# Mutating a minibinder against a Mut7-C RNAse domain

The surface covered by the binder, on a Mut7-C RNAse domain-containing protein from Campylobacterota, spanned several helices, a short strand and the adjoining loops. It mixed aromatic and aliphatic side chains with many lysines and arginines. An 80-residue minibinder lay across it, making contact mainly through its first helix.

Target sequence: MDCRGFVADVHLAKLAKYLRLLGFDTLYFNHIEDNELLHIAKEQKRLILSKDKRLCERDKKRCLLITEKDLEAQIKEVLQRCSNLKCKPFSRCLVDNIPLEPIEKGKILDRLPPKVKRYYTQFWICPTCGRIYWHGSHYEKMKRFIEQVCD

Starting binder sequence: SEAELKQVRYIAEDEAILIVLYLDYENPGKDLTYDVDIGIEKEGDDYYIYLTVYVTDENGNQTVYKYKFEPFEDPKLISQ

The predicted pose of the binder on its target:
């Protein structure tokens, strides 16, 4: 199935954050009514991710029932359903669900703690909230996990 | 500066999310609930982030992980 984006119900906050980490457009709401969730999914062409069997039976075409408990297994359920998706890790703001943009170090010098400024040269920014990102050493740990999930 | 501190707080928040994801990944088959406390201290020009992660299992048992790091480095577990 070809997928464009996701909307996760309240019980899948961790899955939603991780899908954003993998570069997937994923909405998540702390609270939303079922009818509004179905409306957003239809209007924005999003696949609903839910543990609620009754919700998914209302619109099987737009809802993936998440049955696994483990985060890695849940992501594999999503990727199996959406065969067109390619992971783009660290390309999207985890908080705002917005694609990150490269930004020149010179434009953000006043925001960088001194050792970050000393050790890193390549940065990205969320255009909505202004968060600055770079690839630190923990990026390598997450990269290994991502390779297991995305391959 | 105020701009630096704001970015340090963003770093702390983002690292807390990643730690929770990592802990969840390392505990397959468990239904865990997470709560996080963030502390930021400044000494001269250096910032130190302290994260306390409370992990509660289905039986109500809680494990507490404490991390310390500077914004340019990975969190370091300092107690469990």
């Amino acid at each position: 199935m070809d997928c464009r984006g996701f909307v996760a119900d309240v019980h899948l906050a961790k899955l939603a954050k991780y899908l954003r980490l993998l570069g997937f457009d994923t909405l998540y709401f702390n609270h939303i009514e079922d009818n509004e969730l179905l409306h957003i999914a239809k209007e924005q062409k999003r696949l609903i991710l839910s543990k609620d069997k009754r919700l998914c039976e209302r619109d099987k075409k737009r809802c993936l029932l998440i049955t696994e408990k483990d985060l890695e297994a849940q992501i594999k359920e999503v990727l199996q359903r959406c065969s067109n998706l390619k992971c783009k890790p660290f390309s999207r703001c985890l908080v705002d669900n917005i694609p990150l943009e490269p930004i020149e170090k010179g434009k953000i010098l006043d925001r960088l703690p001194p050792k970050v400024k000393r050790y890193y040269t390549q940065f990205w920014i969320c255009p909505t909230c202004g968060r600055i990102y770079w690839h630190g050493s923990h990026y390598e740990k997450m990269k290994r996990f991502i390779e297991q999930v995305c391959d | 500066s105020e701009a630096e501190l704001k970015q340090v707080r963003y770093i702390a928040e983002d690292e807390a999310i990643l730690i929770v994801l990592y802990l969840d990944y390392e505990n397959p088959g468990k239904d865990l609930t997470y709560d996080v406390d963030i502390g930021i201290e400044k000494e001269g020009d250096d910032y130190y982030i302290y994260l306390t992660v409370y992990v509660t299992d289905e039986n109500g048992n809680q494990t507490v992980y404490k991390y310390k790091f500077e914004p340019f480095e990975d969190p370091k577990l300092i107690s469990q």

In each round a script mutated the running best, and the variant was compared with that design. All structures, and whether each change strengthened or weakened binding, were computed predictions that no measurement confirmed.

## Round 1: aspartate 14 to tyrosine, glutamate 70 to glutamine

Two acidic binder residues were replaced: helical Asp14, salt-bridged to target Arg131, and loop residue Glu70, salt-bridged to target Lys115. The pair was expected to help greatly and was carried forward. Tyr14 packed against target Leu94 and Tyr133, while Gln70 only grazed Lys115. Burying an aromatic ring plausibly outweighed both lost bridges, although neither mutation was tested alone.

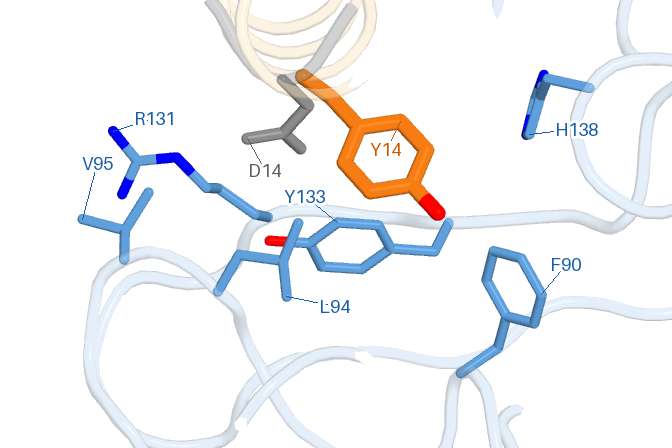
Aspartate 14 to tyrosine, with the old side chain gray, the new one orange and target residues, including Leu94, Arg131 and Tyr133, blue. Only one of the repeated predictions is pictured each time, with dashes for its possible hydrogen bonds; the text counts only contacts that most of the models share.

## Round 2: phenylalanine 72 to leucine

Binder Phe72, in a loop, lay against target Lys115, Val116 and Tyr119, and its backbone hydrogen-bonded to Tyr120. Leucine was expected to hurt and was discarded. It kept those neighbours but lost the hydrogen bond, and binder Pro71 left target Pro113, suggesting that a branched side chain seated the loop less well than a flat ring.

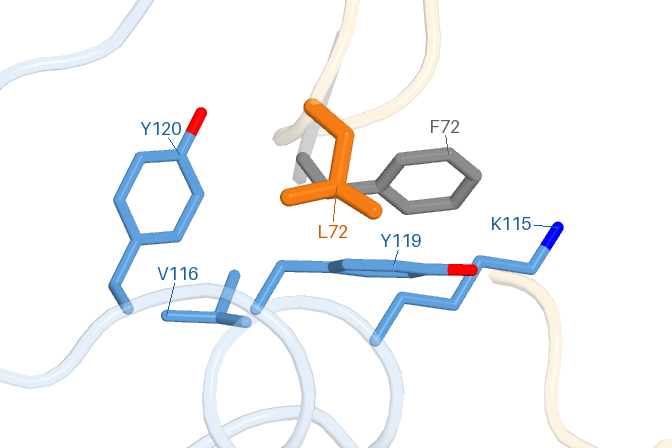
Phenylalanine 72 to leucine, beside target Lys115, Val116, Tyr119 and Tyr120.

## Round 3: valine 8 to leucine

On the binder helix, Val8 made only glancing contact with target Pro113. Lengthening it to leucine was expected to hurt severely, so valine stayed. The variant could not be placed reliably on the target, leaving crowding as a possible but unverified explanation.

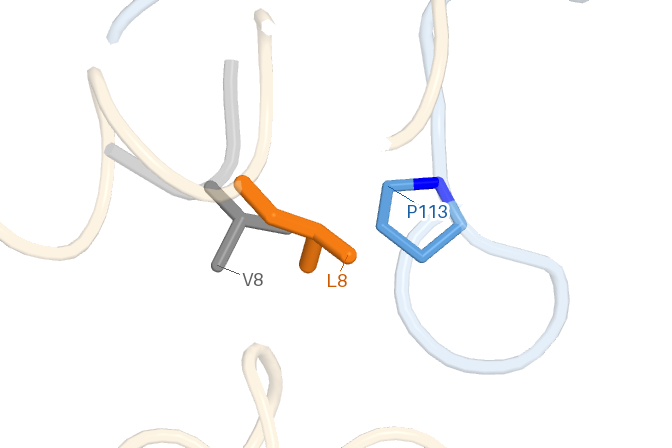
Valine 8 to leucine, beside target Pro113.

## Round 4: tyrosine 34 to phenylalanine

This mutation removed the hydroxyl from binder Tyr34, a first-strand residue resting on target Lys14. It was expected to make little difference and was not retained. Phe34 still met Lys14, and binder Tyr47 gained contact with target Pro113. The hydroxyl apparently contributed little.

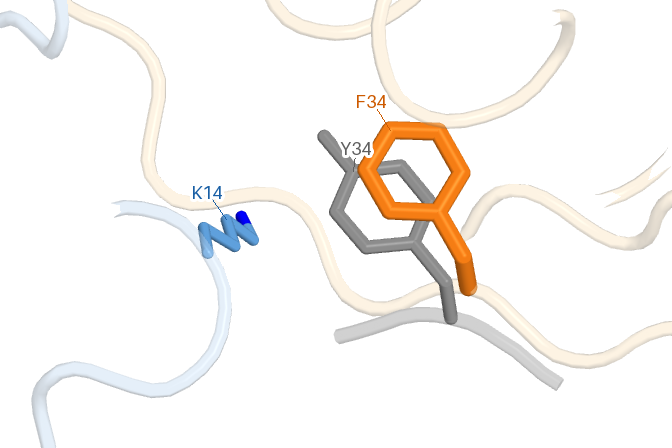
Tyrosine 34 to phenylalanine, beside target Lys14.

## Round 5: lysine 30 to arginine

Binder Lys30 occupied a loop and had no persistent partner on the target. Arginine was expected neither to help nor to hurt, and the running best stood. Arg30 found no partner either, consistent with a charge-preserving exchange outside the interface.

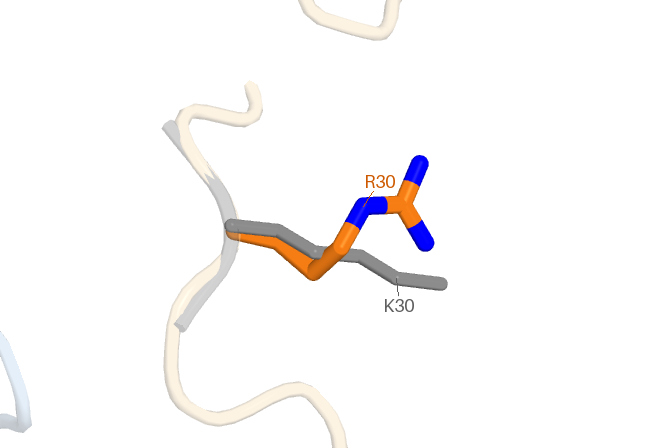
Lysine 30 to arginine, with no target residue near enough to draw.

## Round 6: tyrosine 25 to phenylalanine

Late in the binder helix, Tyr25 touched target Phe145 and hydrogen-bonded to Gln148. Removing its hydroxyl was expected to help, and Phe25 entered the running best. The ring stayed against Phe145 without the hydrogen bond. No new contact explained the gain, though a less polar ring may have been easier to bury.

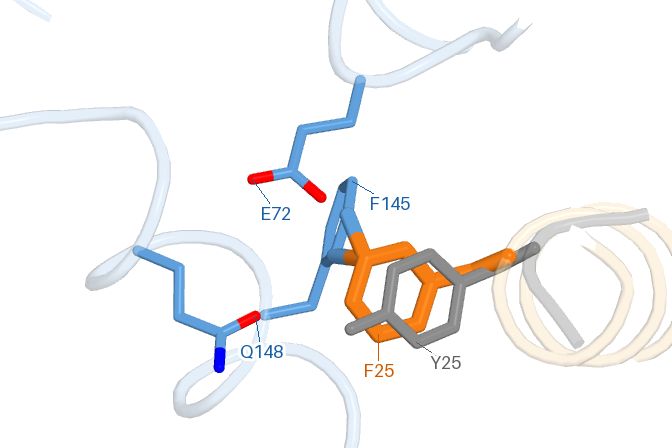
Tyrosine 25 to phenylalanine, near target Glu72, Phe145 and Gln148.

## Round 7: leucine 18 to phenylalanine, proline 71 to phenylalanine

Phenylalanine replaced both binder Leu18, which met target Leu21 and His138 from the helix, and binder Pro71, which met target Pro113 from a loop. Together they were expected to hurt, and both were dropped. Phe18 additionally reached target Phe90 and Met142, and Phe71 shifted to Val116 and Trp134. However, the binder loop lost its hydrogen bonds to target Tyr120 and Ser137, which may have cost more than the added packing returned.

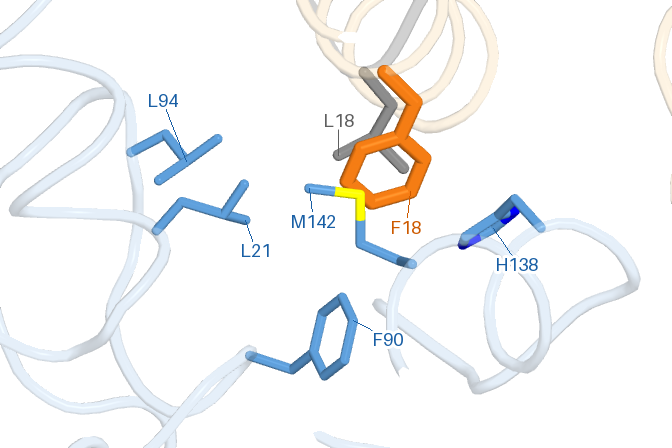
Leucine 18 to phenylalanine, among target Leu21, Phe90, Leu94, His138 and Met142.

## Round 8: tyrosine 34 to glutamate

Binder Tyr34, still lying against target Lys14, now became glutamate. This mutation was expected to help and was kept. Glu34 preserved the packing and added a salt bridge to Lys14, while binder Asp24 gained contact with target Leu71. Since phenylalanine had changed little here, the complementary charge was the likely benefit.

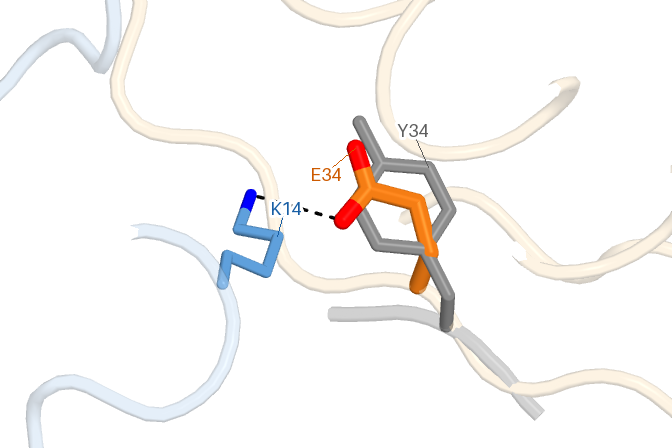
Tyrosine 34 to glutamate, beside target Lys14.

## Round 9: serine 1 to aspartate, tyrosine 22 to threonine

The binder's terminal Ser1 brushed target Asp110, while helical Tyr22 covered target Lys141 and Met142. Substituting aspartate and threonine was expected to hurt badly, and neither was kept. No dependable binding geometry emerged. Trading a large ring for a short, beta-branched residue could have weakened both packing and helix, but the two mutations were not separated.

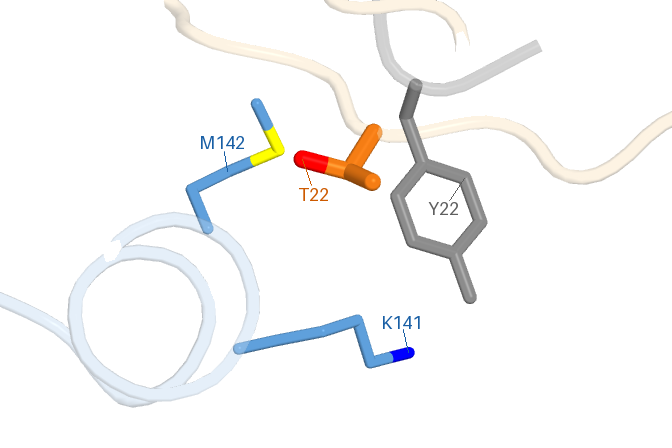
Tyrosine 22 to threonine, overlaid on the earlier pose near target Lys141 and Met142.

## Round 10: isoleucine 17 to arginine

Midway along the binder helix, Ile17 rested on target Leu94. Arginine there was expected to hurt and was set aside. Arg17 still reached Leu94, but despite some gains elsewhere, binder Tyr14 lost that leucine and binder Leu18 lost target Leu21. A positive charge probably suited this nonpolar patch poorly, especially near target Lys17.

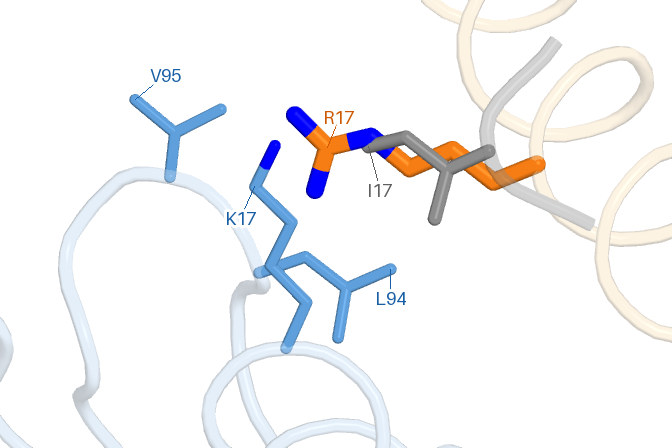
Isoleucine 17 to arginine, near target Lys17, Leu94 and Val95.

## Round 11: isoleucine 11 to valine, leucine 21 to isoleucine, aspartate 24 to glutamate

Three conservative mutations fell on the binder helix, where Ile11 touched target Trp134, Leu21 touched target Tyr18, and Asp24 met target Leu71 and salt-bridged to Lys14. The combination was expected to hurt greatly and was rejected. Without a trustworthy model of the complex, no single cause could be identified, though side-chain shape may have mattered as much as chemical class.

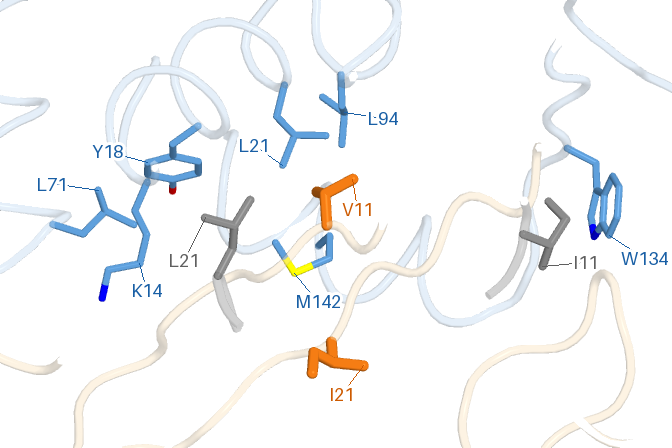
Isoleucine 11 to valine and leucine 21 to isoleucine, overlaid on the earlier pose with target residues including Tyr18 and Trp134.

## Round 12: isoleucine 17 to phenylalanine, aspartate 24 to serine, phenylalanine 72 to histidine

Before these mutations, binder Ile17 contacted target Leu94, binder Asp24 engaged target Lys14 and Leu71, and binder Phe72 lay on target Lys115, Val116 and Tyr119. The three were expected to help jointly, and all were carried forward.

Phe17 spread across target Lys17, Tyr18 and Leu94. Ser24 exchanged the Lys14 salt bridge for a hydrogen bond, and His72 preserved the loop's packing and its backbone bond to target Tyr120. Binder Phe25 also gained target Tyr18 and Leu71. Broader packing along the helix was a likely reason, but no mutation could be credited individually.

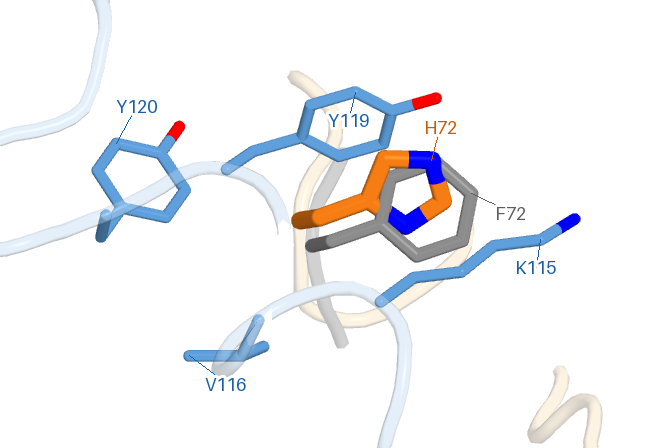
Phenylalanine 72 to histidine, beside target Lys115, Val116, Tyr119 and Tyr120.

## Round 13: tyrosine 14 to aspartate, phenylalanine 17 to isoleucine

Two binder rings reverted to their starting residues. Tyr14 had contacted target Leu94, Tyr133 and His138, and Phe17 had contacted target Lys17, Tyr18 and Leu94. The reversal was expected to hurt, so both rings stayed. Asp14 recovered the Arg131 salt bridge and hydrogen-bonded to Tyr133 but lost Leu94 and His138, while Ile17 lost Tyr18. The polar contacts seemingly could not replace the aromatic coverage.

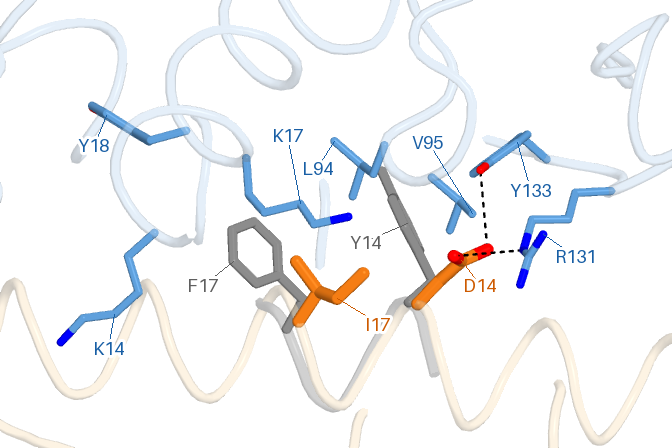
Tyrosine 14 to aspartate and phenylalanine 17 to isoleucine, with target residues including Tyr18, Leu94, Arg131 and Tyr133.

## Round 14: glutamate 15 to aspartate, phenylalanine 25 to proline

Binder Glu15 hydrogen-bonded to target His138, and binder Phe25 sat among target Tyr18, Leu71, Met142 and Phe145. Introducing aspartate and proline was expected to hurt severely, and the variant was discarded. The shorter Asp15 scarcely reached His138, and Pro25 retained only Phe145. Lacking an amide hydrogen, proline may also have disturbed the helix.

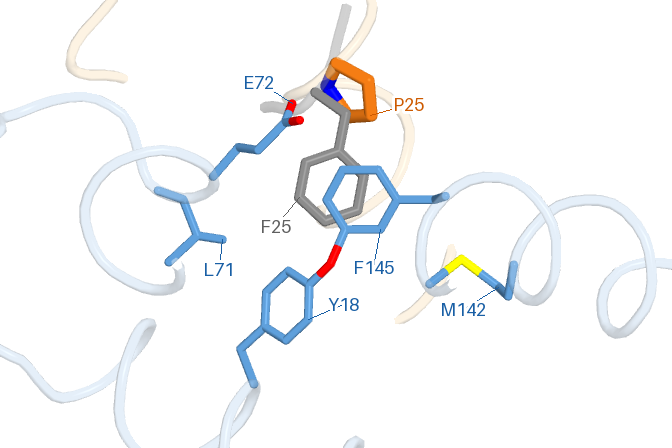
Phenylalanine 25 to proline, with target residues including Tyr18, Leu71, Met142 and Phe145.

## Round 15: proline 28 to asparagine

In the loop after the binder helix, Pro28 only skimmed target Asp70. Asparagine was expected to hurt, and proline remained. Asn28 was equally peripheral. Although binder Pro71 and Asp74 gained hydrogen bonds, the helix lost contacts with target Tyr18 and His138, so proline's rigidity may have helped position it.

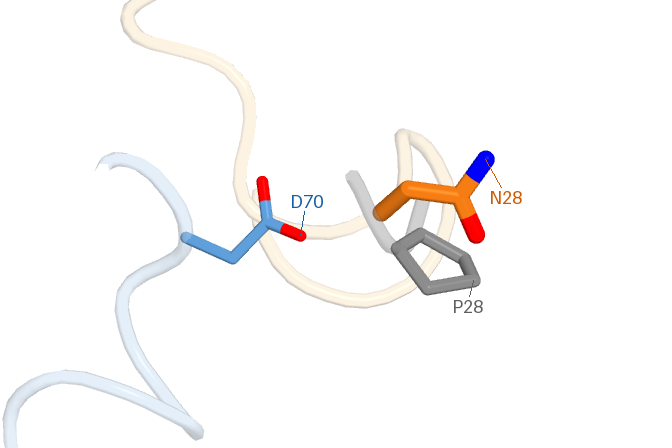
Proline 28 to asparagine, near target Asp70.

## Round 16: glutamate 13 to methionine, glutamate 26 to leucine, glycine 29 to glutamate

Of the binder residues mutated here, helical Glu13 salt-bridged to target Arg131, helical Glu26 grazed target Phe145, and the loop backbone at Gly29 hydrogen-bonded to target Asp70. The set was expected to hurt and was not adopted. Both polar links disappeared, and Leu26 found no lasting partner. Those losses probably contributed, perhaps alongside repulsion between Glu29 and Asp70.

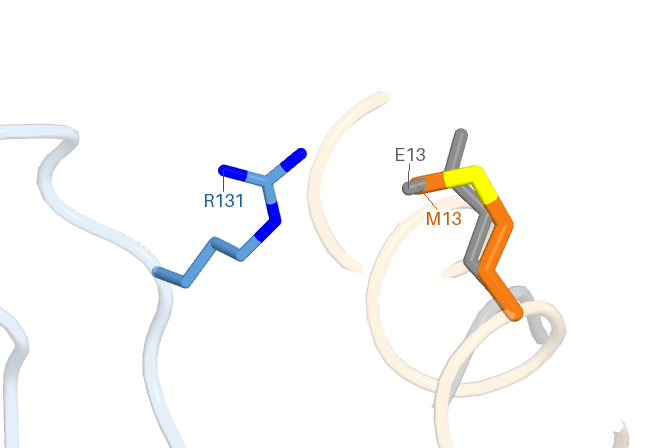
Glutamate 13 to methionine, beside target Arg131.

## Round 17: glutamine 7 to tyrosine

Early in the binder helix, Gln7 hydrogen-bonded to the backbone of target Ile132 and lay against Ile132 and Trp134. Tyrosine was expected to hurt, leaving the running best unchanged. Tyr7 bonded instead to target Arg111 and the Gly130 backbone, while other helix contacts with target Leu112, His138 and Tyr18 lapsed. The bulkier residue may have shifted the helix.

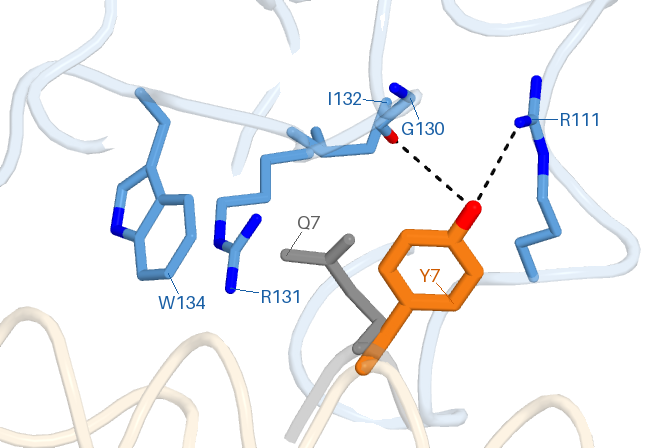
Glutamine 7 to tyrosine, with target residues including Arg111, Gly130, Ile132 and Trp134.

## Round 18: tyrosine 14 to aspartate, histidine 72 to methionine

Binder Tyr14 covered target Leu94, Tyr133 and His138, while binder His72 engaged target Lys115, Val116, Tyr119 and Tyr120. Replacement with aspartate and methionine was expected to hurt greatly, and neither was retained. The modelled complex was too uncertain to interpret, but removing rings from two separate patches may have loosened both.

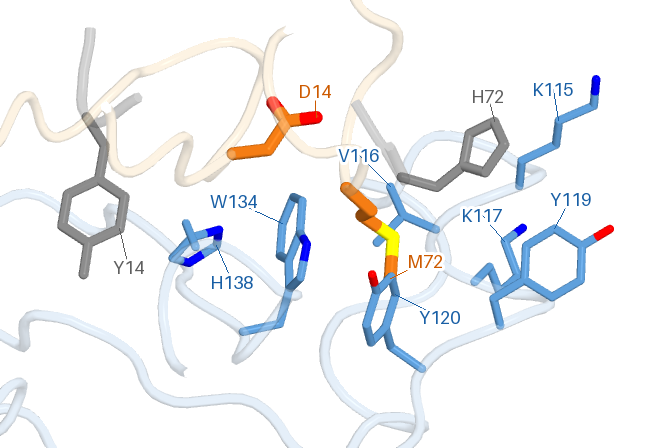
Histidine 72 to methionine and tyrosine 14 to aspartate, overlaid on the earlier pose with target residues including Val116, Tyr119 and His138.

## Round 19: tyrosine 14 to aspartate, phenylalanine 17 to isoleucine, histidine 72 to phenylalanine

Starting residues replaced binder Tyr14 and Phe17, which shared target Leu94, and binder His72, beside target Tyr119. This reversion was expected to hurt and was dropped. Asp14 regained target Arg131 but lost Leu94 and His138, Ile17 lost target Tyr18, and Phe72 kept its packing without the backbone bond to target Tyr120. The resemblance to round 13 again suggested that the two helix rings mattered.

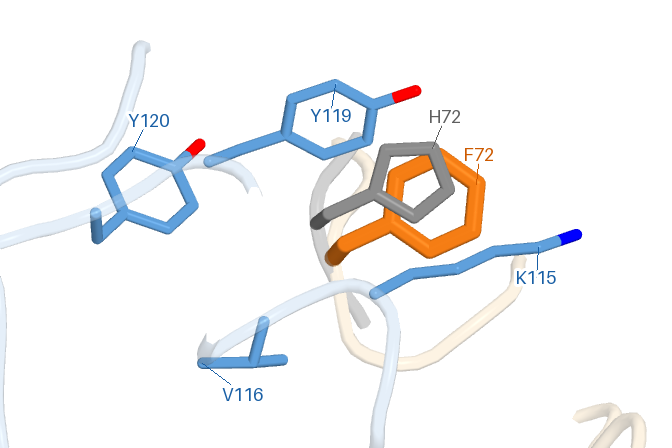
Histidine 72 to phenylalanine, beside target Lys115, Val116, Tyr119 and Tyr120.

## The resulting design and the target's preferences

The best design overall came from round 12 and was predicted to bind far better than the start. It carried Tyr14, Phe17, Ser24, Phe25, Glu34, Gln70 and His72.

Final binder sequence: SEAELKQVRYIAEYEAFLIVLYLSFENPGKDLTEDVDIGIEKEGDDYYIYLTVYVTDENGNQTVYKYKFQPHEDPKLISQ

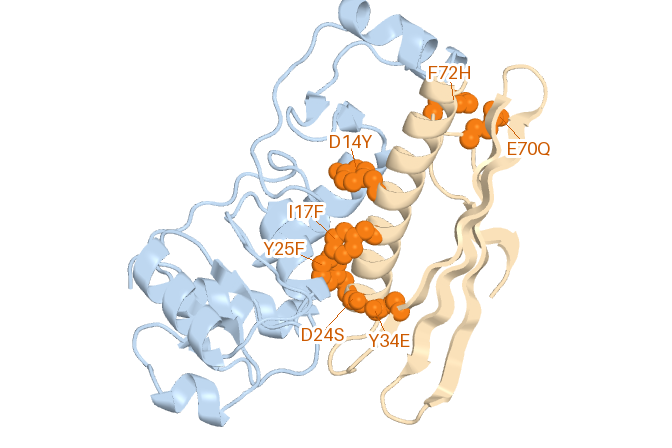
The final complex, with the target pale blue, the binder pale orange and side chains that differ from the start as orange spheres.

The predictions favored a binder helix with aromatic residues at 14 and 17, around target Leu94, and phenylalanine at 25, against target Phe145. Of these, only position 25 had its preferred residue tested alone. Binder Val8, Ile11, Leu18, Leu21 and Tyr22 completed the packing face, and a flat ring at loop position 72 suited target Val116 and Tyr119.

Around this face, the favored design paired binder Glu34 with target Lys14, Glu13 with target Arg131, Glu15 with target His138, and Gln7 with the target's Ile132 backbone. The predictions disfavored extra bulk at binder positions 7 and 8, arginine at 17, asparagine in place of Pro28 and leucine at 72, as well as combinations that removed interface rings or put proline in the helix. Overall, they favored added packing or complementary charge where the surrounding contacts largely survived.